Recognition of a bacterial peptidase A2 domain by a minibinder

A protein surface made of β-strands and their adjoining loops poses a mixed chemical problem. Backbone amides, charged side chains and nonpolar groups lie close together, and a partner must cover the nonpolar ones while compensating each polar group that it removes from water. The target here, a bacterial peptidase A2 domain-containing protein, presents such a surface to a 69-residue minibinder.

Target sequence: MRPVVFPYSLHRGIPHPIIPLEIRGARGEWKTIWMYVDSGAFVSILAEGEARVLGLEIERGQLTYSIVGDGSMIPVYVHQVPIRVGSIELTARLGFSPRLGVGFNLLGRQDLFTHFDVTFSDATRTVTFRPRA

Starting binder sequence: MPLDEDALRKVRERYVAIAEEPEDFVMASVVKGKDGKDYRAVFDLDIWRDSDGKNKGRLKVLSDFELPQ

In silico complex, binder last:
Amino acid sequence: MRPVVFPYSLHRGIPHPIIPLEIRGARGEWKTIWMYVDSGAFVSILAEGEARVLGLEIERGQLTYSIVGDGSMIPVYVHQVPIRVGSIELTARLGFSPRLGVGFNLLGRQDLFTHFDVTFSDATRTVTFRPRA
Amino acid sequence: MPLDEDALRKVRERYVAIAEEPEDFVMASVVKGKDGKDYRAVFDLDIWRDSDGKNKGRLKVLSDFELPQ
């Protein structure tokens, strides 16, 4: 399958690997949600407001706890949802938290990096998802 | 087609300029529409090398969605 290339997004003048991921809501509609591609995160974590955008009842997800950058633990409600990387559809575990303190939704390695080789290129300001056979 | 043609040309030119090898790939990006609004678009991009050794590209829009403001 062909690689999927995402350009970096500018945030406060700095290019970051923030990409528009498609996530299928509970009513079957595809929604675009901006995600910071974060190879340092295993679990993907989104702000709780994104669960409302997707029509998900956040507490119906499986509750777990994740340690965040300041060392604190936050509650994360994990849902299995369809996502689309470019035109490639797969099911991914996405966590939603009322306590996500960073200003970005985080796209982690779980369910993603086993299916794609992910290349960050600051020189071209792109992040590329190359499907693995 | 709702997407701005100048925006599409710039996308094509950018990816032609950065291509290291001739390759077909998909690109997902946000581009301006003719109405000035942001659209999430998915492109099919075909890159080849001409007889002078310069990369050329063809872009086809696969899908587009108007983003909320």
């Amino acid at each position: 399958m062909r690689p999927v290339v995402f350009p970096y997004s500018l945030h406060r003048g700095i290019p970051h690997p923030i990409i528009p991921l498609e996530i299928r809501g509970a009513r079957g509609e595809w929604k675009t949600i901006w995600m910071y591609v974060d190879s340092g995160a295993f679990v993907s974590i989104l702000a709780e407001g994104e669960a409302r955008v997707l029509g998900l009842e956040i507490e119906r997800g499986q509750l777990t706890y994740s340690i965040v950058g300041d060392g604190s633990m936050i509650p994360v409600y994990v849902h299995q949802v369809p996502i689309r990387v470019g035109s490639i559809e797969l099911t991914a575990r996405l966590g939603f938290s009322p306590r996500l303190g960073v200003g970005f939704n985080l796209l982690g390695r779980q369910d993603l990096f086993t299916h794609f080789d992910v290349t960050f290129s600051d020189a071209t300001r792109t992040v590329t998802f190359r499907p693995r056979a | 087609m709702p997407l701005d043609e100048d925006a599409l040309r710039k996308v094509r030119e950018r990816y032609v300029a950065i291509a290291e090898e001739p390759e077909d790939f998909v690109m997902a990006s946000v581009v301006k529409g003719k109405d000035g609004k942001d659209y999430r678009a998915v492109f099919d991009l075909d890159i080849w090398r001409d007889s002078d050794g310069k990369n050329k590209g063809r872009l086809k829009v696969l899908s587009d969605f108007e983003l909320p403001q």

All structures and effects on binding described here are computed, and none has been measured. Each design is made from, and compared with, the best sequence so far, called the parent. Substitutions are always in the binder, and residues of the target are identified as such.

1. Val26 to Trp, in the binder's first strand, leaves predicted binding about the same. Neither the parent nor the variant can be placed reliably on the target, so there is no telling what the larger indole ring touches. The starting sequence remains the parent.

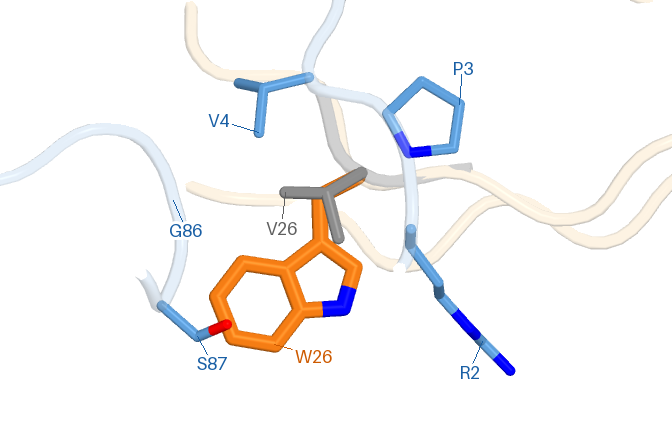
Val26 to Trp is shown with the old side chain in gray, the new one in orange, and target Arg2, Pro3, Val4, Gly86 and Ser87 in blue. Only one of the repeated predictions is pictured each time, with dashes for its possible hydrogen bonds; some don't hold up in repeat predictions, and the text doesn't count them.

2. Arg14 to Lys, in the first helix, makes no appreciable difference to predicted binding. The substitution keeps a positive charge on a long, flexible side chain. The binding mode is still uncertain, and arginine stays.

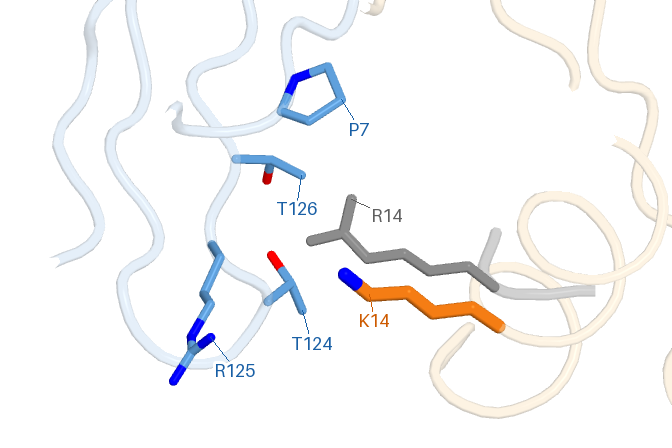
Arg14 to Lys is drawn with target Pro7, Thr124, Arg125 and Thr126.

3. Asp44 to Tyr, in the second strand, is predicted to weaken binding. A small carboxylate gives way to a bulky, neutral phenol, but without a dependable model of the complex the loss cannot be assigned to a contact. Asp44 is retained.

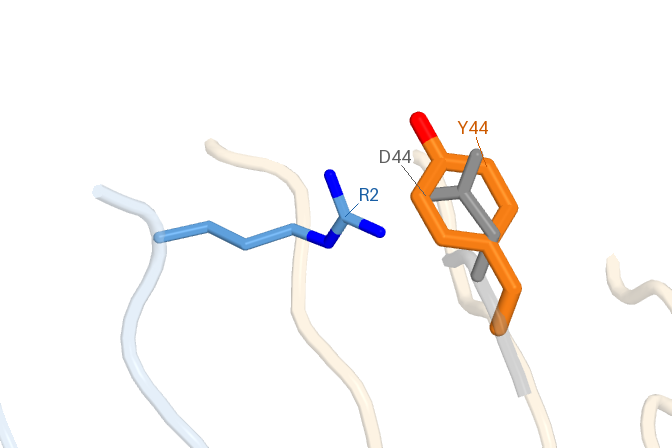
Asp44 to Tyr appears alongside target Arg2.

4. Arg14 to Ala gives a poorer predicted binder and is set aside. Since lysine is tolerated here, length or positive charge may matter. That inference rests on chemistry alone, because the binder still has no well-defined position on the target.

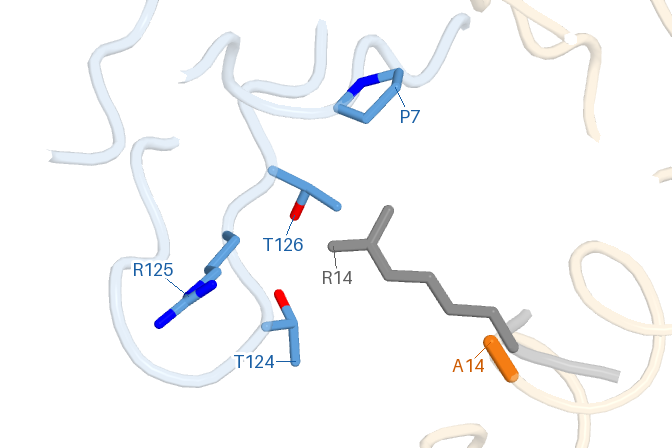
Arg14 to Ala is shown with target Pro7, Thr124, Arg125 and Thr126.

5. With Phe65 to Lys, in the third strand, predicted binding is far stronger, and the complex takes on a defined geometry. Lys65 forms a salt bridge with target Glu22 and hydrogen bonds to target Thr32 and the backbone of target Trp30. An ammonium group can supply both charge and hydrogen-bond donors to this cluster of oxygen atoms, whereas a phenyl ring offers neither, which probably explains the gain. This design becomes the parent.

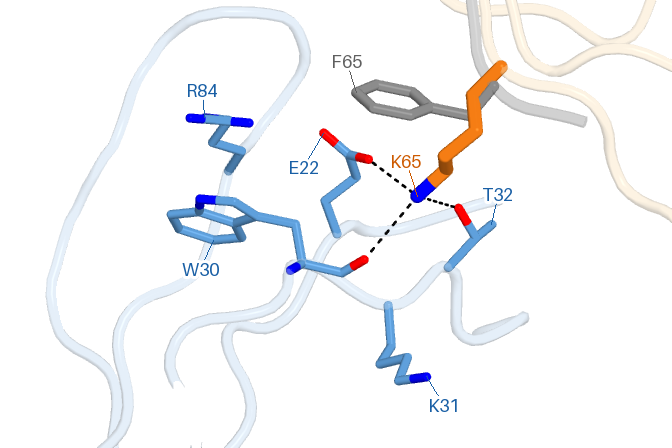
Phe65 to Lys is drawn with target Glu22, Trp30, Lys31, Thr32 and Arg84.

6. Arg14 to Glu, together with Glu23 to Asp in the loop before the first strand, is expected to hurt binding. In the parent, Arg14 hydrogen bonds to the backbone of target Thr124, and Glu23 forms a salt bridge with target Arg130. Neither replacement keeps a steady contact. A glutamate carboxylate cannot donate to a carbonyl, and aspartate may be too short for the ion pair, but the two effects cannot be separated here. Both substitutions are dropped.

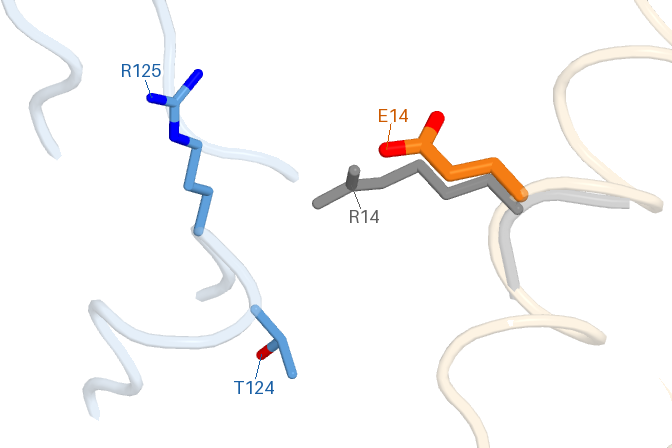
Arg14 to Glu appears with target Thr124 and Arg125.

7. The design with Ala28 to Arg, in the first strand, is predicted to bind far worse. Ala28 makes a main-chain hydrogen bond with target Val5 and rests against target Phe6; with arginine, the binder no longer has a reliable placement. Where two backbones approach so closely, there is probably too little room for a long, charged side chain. Alanine is kept.

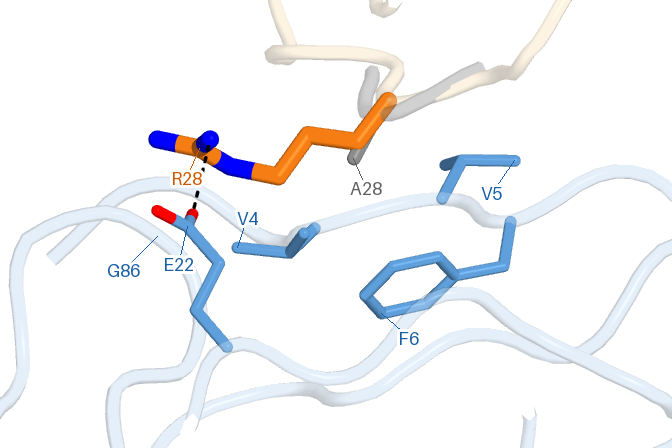
Ala28 to Arg is shown with target Val4, Val5, Phe6, Glu22 and Gly86.

8. Val30 to Pro, farther along the same strand, is predicted to weaken binding. Both residues lie against target Trp34, so the contacts do not explain the result. Proline lacks an amide hydrogen and restricts the main chain, which may disturb the strand. The parent is unchanged.

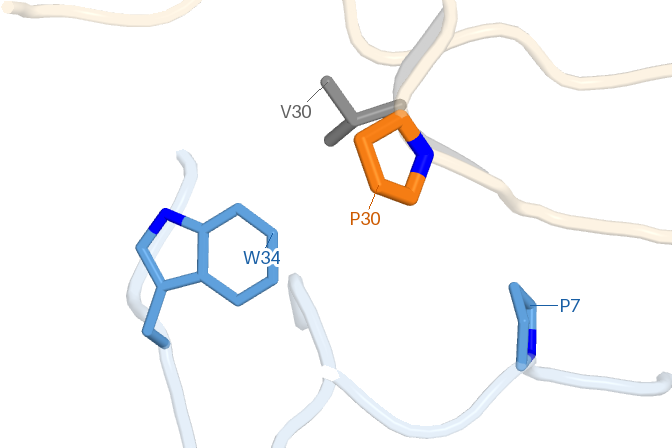
Val30 to Pro is drawn with target Pro7 and Trp34.

9. Tyr15 to His, in the first helix, has little effect on predicted binding. Tyrosine leans on target Thr126, which the smaller histidine only grazes, while binder Val30 gains a contact with target Pro20. These changes may offset each other, or both may be minor. Tyr15 stays.

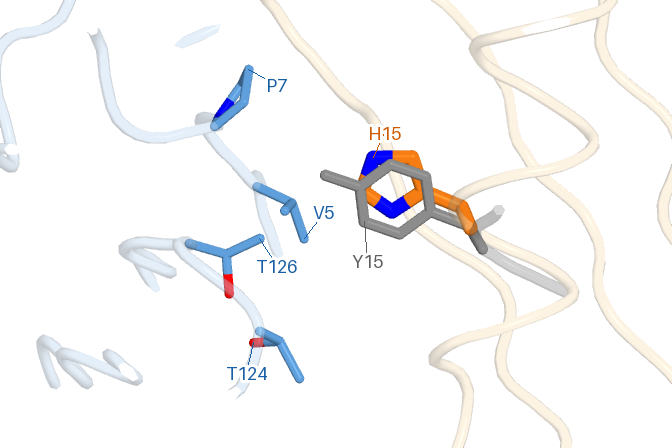
Tyr15 to His appears with target Val5, Pro7, Thr124 and Thr126.

10. Arg40 to Phe, in the second strand, yields a far better predicted binder. Arg40 lies across target Pro20, Glu22 and Thr32, with a hydrogen bond to the proline's backbone and a salt bridge to the glutamate. Phenylalanine covers the same residues without either polar interaction. Elsewhere, binder Val42 meets target Gly86, and binder Asp24 loses its salt bridge with target Arg2. The patch appears to reward nonpolar cover, perhaps because binder Lys65 already offers the glutamate a countercharge. Phe40 is carried forward.

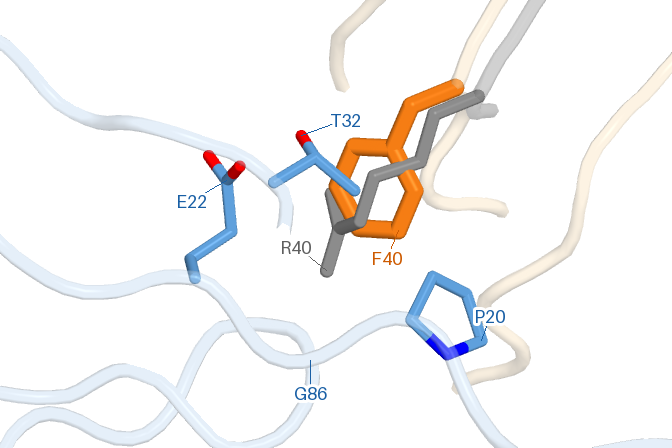
Arg40 to Phe is shown with target Pro20, Glu22, Thr32 and Gly86.

11. Phe25 to Ile and Ser29 to Gln, both in the first strand, are together predicted to strengthen binding. Ile25 keeps the phenylalanine's contact with target Val5 but not that with target Pro3, and Gln29 touches target Pro7 as serine does. Binder Glu23 now packs against target Pro3, and binder Asp24 and Val26 against target Arg2, while binder Tyr15 leaves target Thr126. The strand may sit better along the start of the target chain, although neither substitution can be credited alone. Both enter the parent.

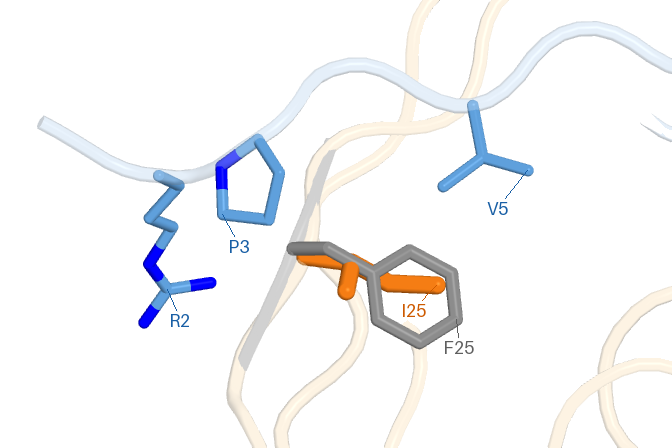
Phe25 to Ile is drawn with target Arg2, Pro3 and Val5.

12. When Asp4 to Leu is combined with Phe40 to Arg, predicted binding is far weaker. Binder position 4, in a loop, makes no lasting target contact in either form. Arg40 regains the salt bridge with target Glu22 but does not cover target Pro20. Hydrogen bonds from binder Lys65 to target Thr32 and from binder Arg14 to the backbone of target Arg125 disappear, although binder Met27 and Val30 gain some packing. The result agrees with the preference for phenylalanine in design 10, but Leu4 may share the cost. Neither is kept.

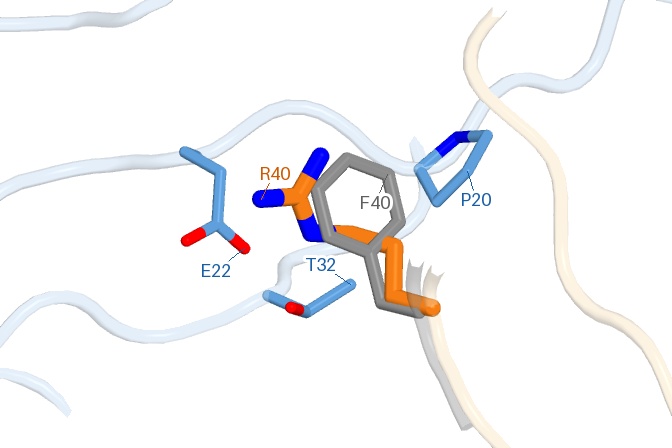
Phe40 to Arg appears with target Pro20, Glu22 and Thr32.

13. Val26 to Ala with Gln29 to Phe produces a poorer predicted binder. Ala26 still touches target Arg2 and Val4 and pairs with the backbone of target Pro3 and Val5, while Phe29 remains on target Pro7. Binder Ile25 and Leu45 gain backbone hydrogen bonds to target Arg2, but binder Ala28 loses its bond to target Val5, as does binder Arg14 to target Arg125. Either substitution could be shifting the strand pairing. The parent stands.

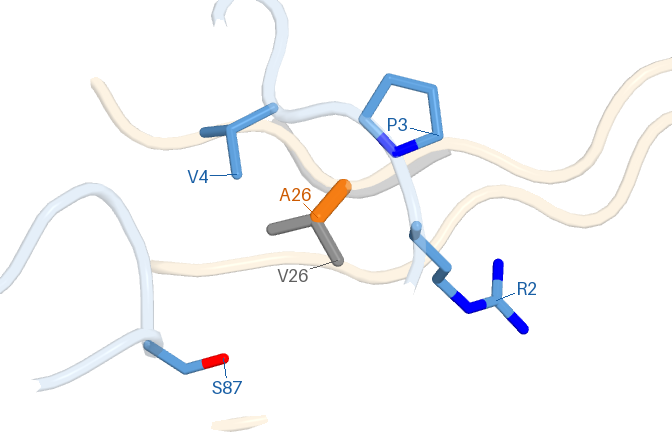
Val26 to Ala is shown with target Arg2, Pro3, Val4 and Ser87.

14. Arg14 to Tyr is expected to hurt binding. Arginine hydrogen bonds to the backbones of target Thr124 and Arg125, whereas tyrosine reaches only the threonine. Taken with the earlier lysine, alanine and glutamate variants, this suggests that a flexible, cationic donor best suits these carbonyls. Arg14 is retained.

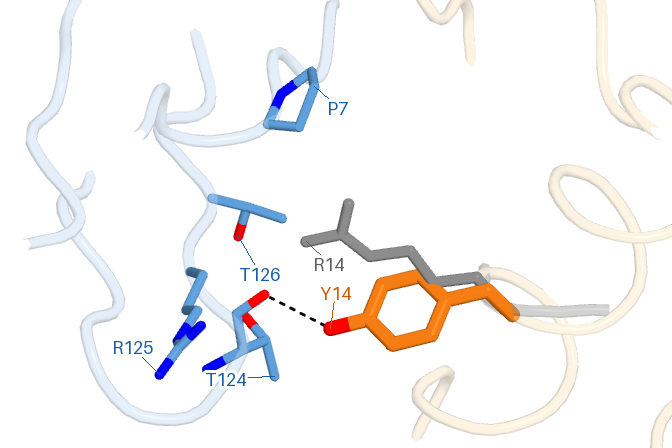
Arg14 to Tyr is drawn with target Pro7, Thr124, Arg125 and Thr126.

15. The design with Met27 to Val, in the first strand, is predicted to bind better and becomes the parent. Either side chain only brushes target Val5, and binder Phe40 loses its contact with target Thr32, so the contacts offer no explanation. The preference of β-branched valine for extended conformations may help hold the strand in shape.

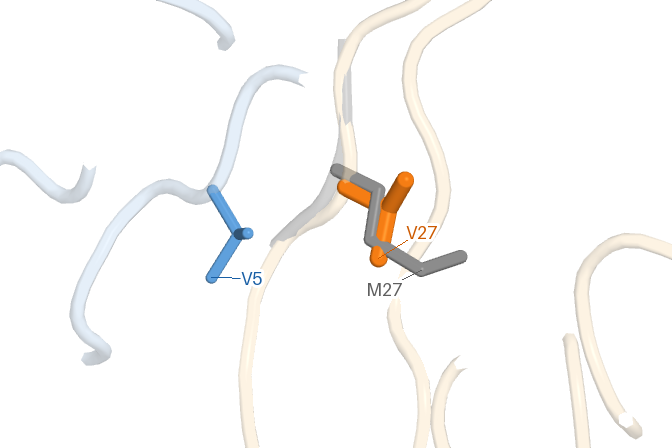
Met27 to Val appears alongside target Val5.

16. Val26 to Ala, now on its own, leaves predicted binding essentially unchanged. Main-chain hydrogen bonds with target Pro3 and Val5 persist, as does packing against target Val4. Target Arg2 loses its packing with this residue and its salt bridge with binder Asp24, but gains a hydrogen bond to the backbone of binder Leu45. Position 26 seems to act mainly through its backbone, which makes Phe29 the likelier liability in design 13. Valine stays.

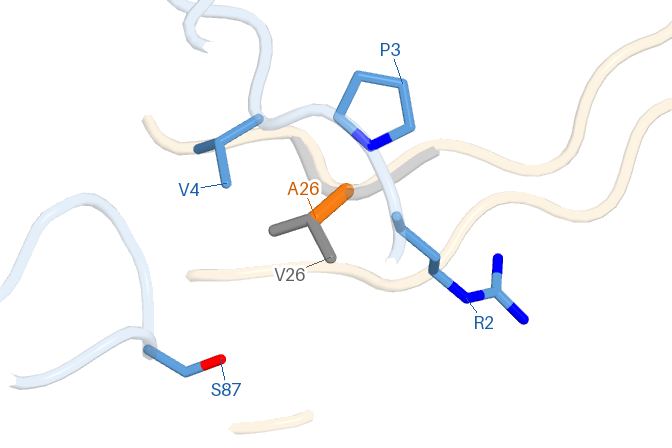
Val26 to Ala is drawn with target Arg2, Pro3, Val4 and Ser87.

17. With Gln29 to Tyr, predicted binding is weaker. Tyrosine keeps the contact with target Pro7, and binder Phe40 regains target Thr32, so no lost contact accounts for the decline. Both designs with an aromatic ring here fare worse, suggesting that rigid bulk fits poorly. Gln29 is kept.

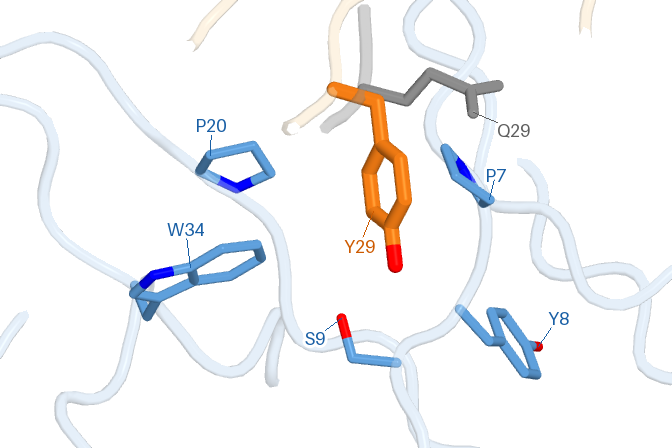
Gln29 to Tyr is shown with target Pro7, Tyr8, Ser9, Pro20 and Trp34.

18. Glu23 to Leu is predicted to weaken binding and is not adopted. Glutamate rests on target Pro3 and pairs with target Arg130, whereas leucine finds no steady partner. Target Arg2 also loses its packing with binder Val26 and Asp44 and its salt bridge with binder Asp46. The glutamate's ion pair may therefore help position the neighboring part of the interface.

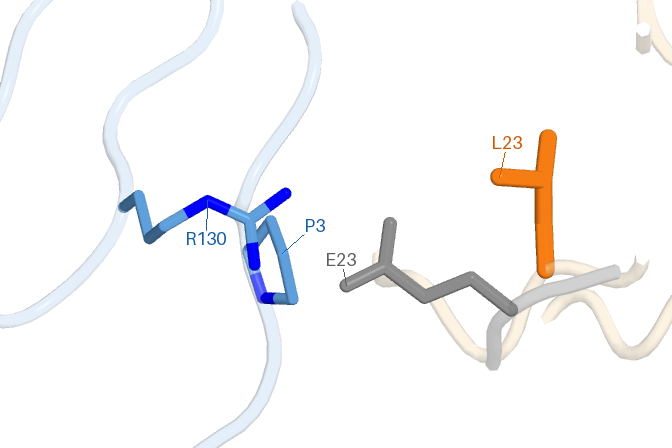
Glu23 to Leu appears with target Pro3 and Arg130.

The best sequence overall is design 15, which carries Phe25 to Ile, Met27 to Val, Ser29 to Gln, Arg40 to Phe and Phe65 to Lys. It is predicted to bind far better than the start, and its interface is modelled with confidence.

Final binder sequence: MPLDEDALRKVRERYVAIAEEPEDIVVAQVVKGKDGKDYFAVFDLDIWRDSDGKNKGRLKVLSDKELPQ

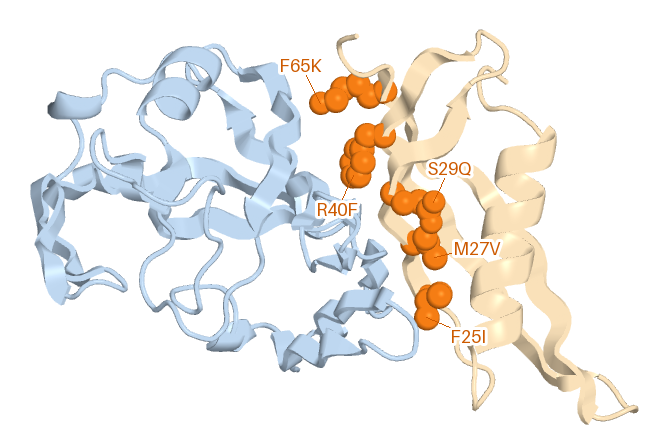
The whole final complex shows the target in pale blue and the binder in pale orange, with side chains that differ from the start as orange spheres.

Against this target, the predictions favor a binder strand that pairs with the backbone of target Pro3 and Val5 through binder positions 26 and 28. Position 28 is better served by small alanine than by arginine, while position 26 accepts valine or alanine. Valine is favored at 27 and at 30, where it meets target Trp34, and Ile25 and Gln29 are supported as a pair.

The largest predicted gains arise around target Glu22, where binder Lys65 supplies charge and hydrogen bonds and binder Phe40 supplies nonpolar cover. Elsewhere the models favor a long, cationic donor at binder position 14 for the backbone of target Thr124 and Arg125, glutamate at 23 for target Arg130, and aspartates at 24, 44 and 46 around target Arg2, although of these aspartates only Asp44 is tested by substitution.

In the binder, the predictions argue against arginine at 28 or 40, phenylalanine at 65, aromatic rings at 29, proline at 30, and loss of the charges at 14, 23 and 44. They favor matching the target's charged groups with partners that can reach them, and covering the adjacent carbon surface with nonpolar side chains.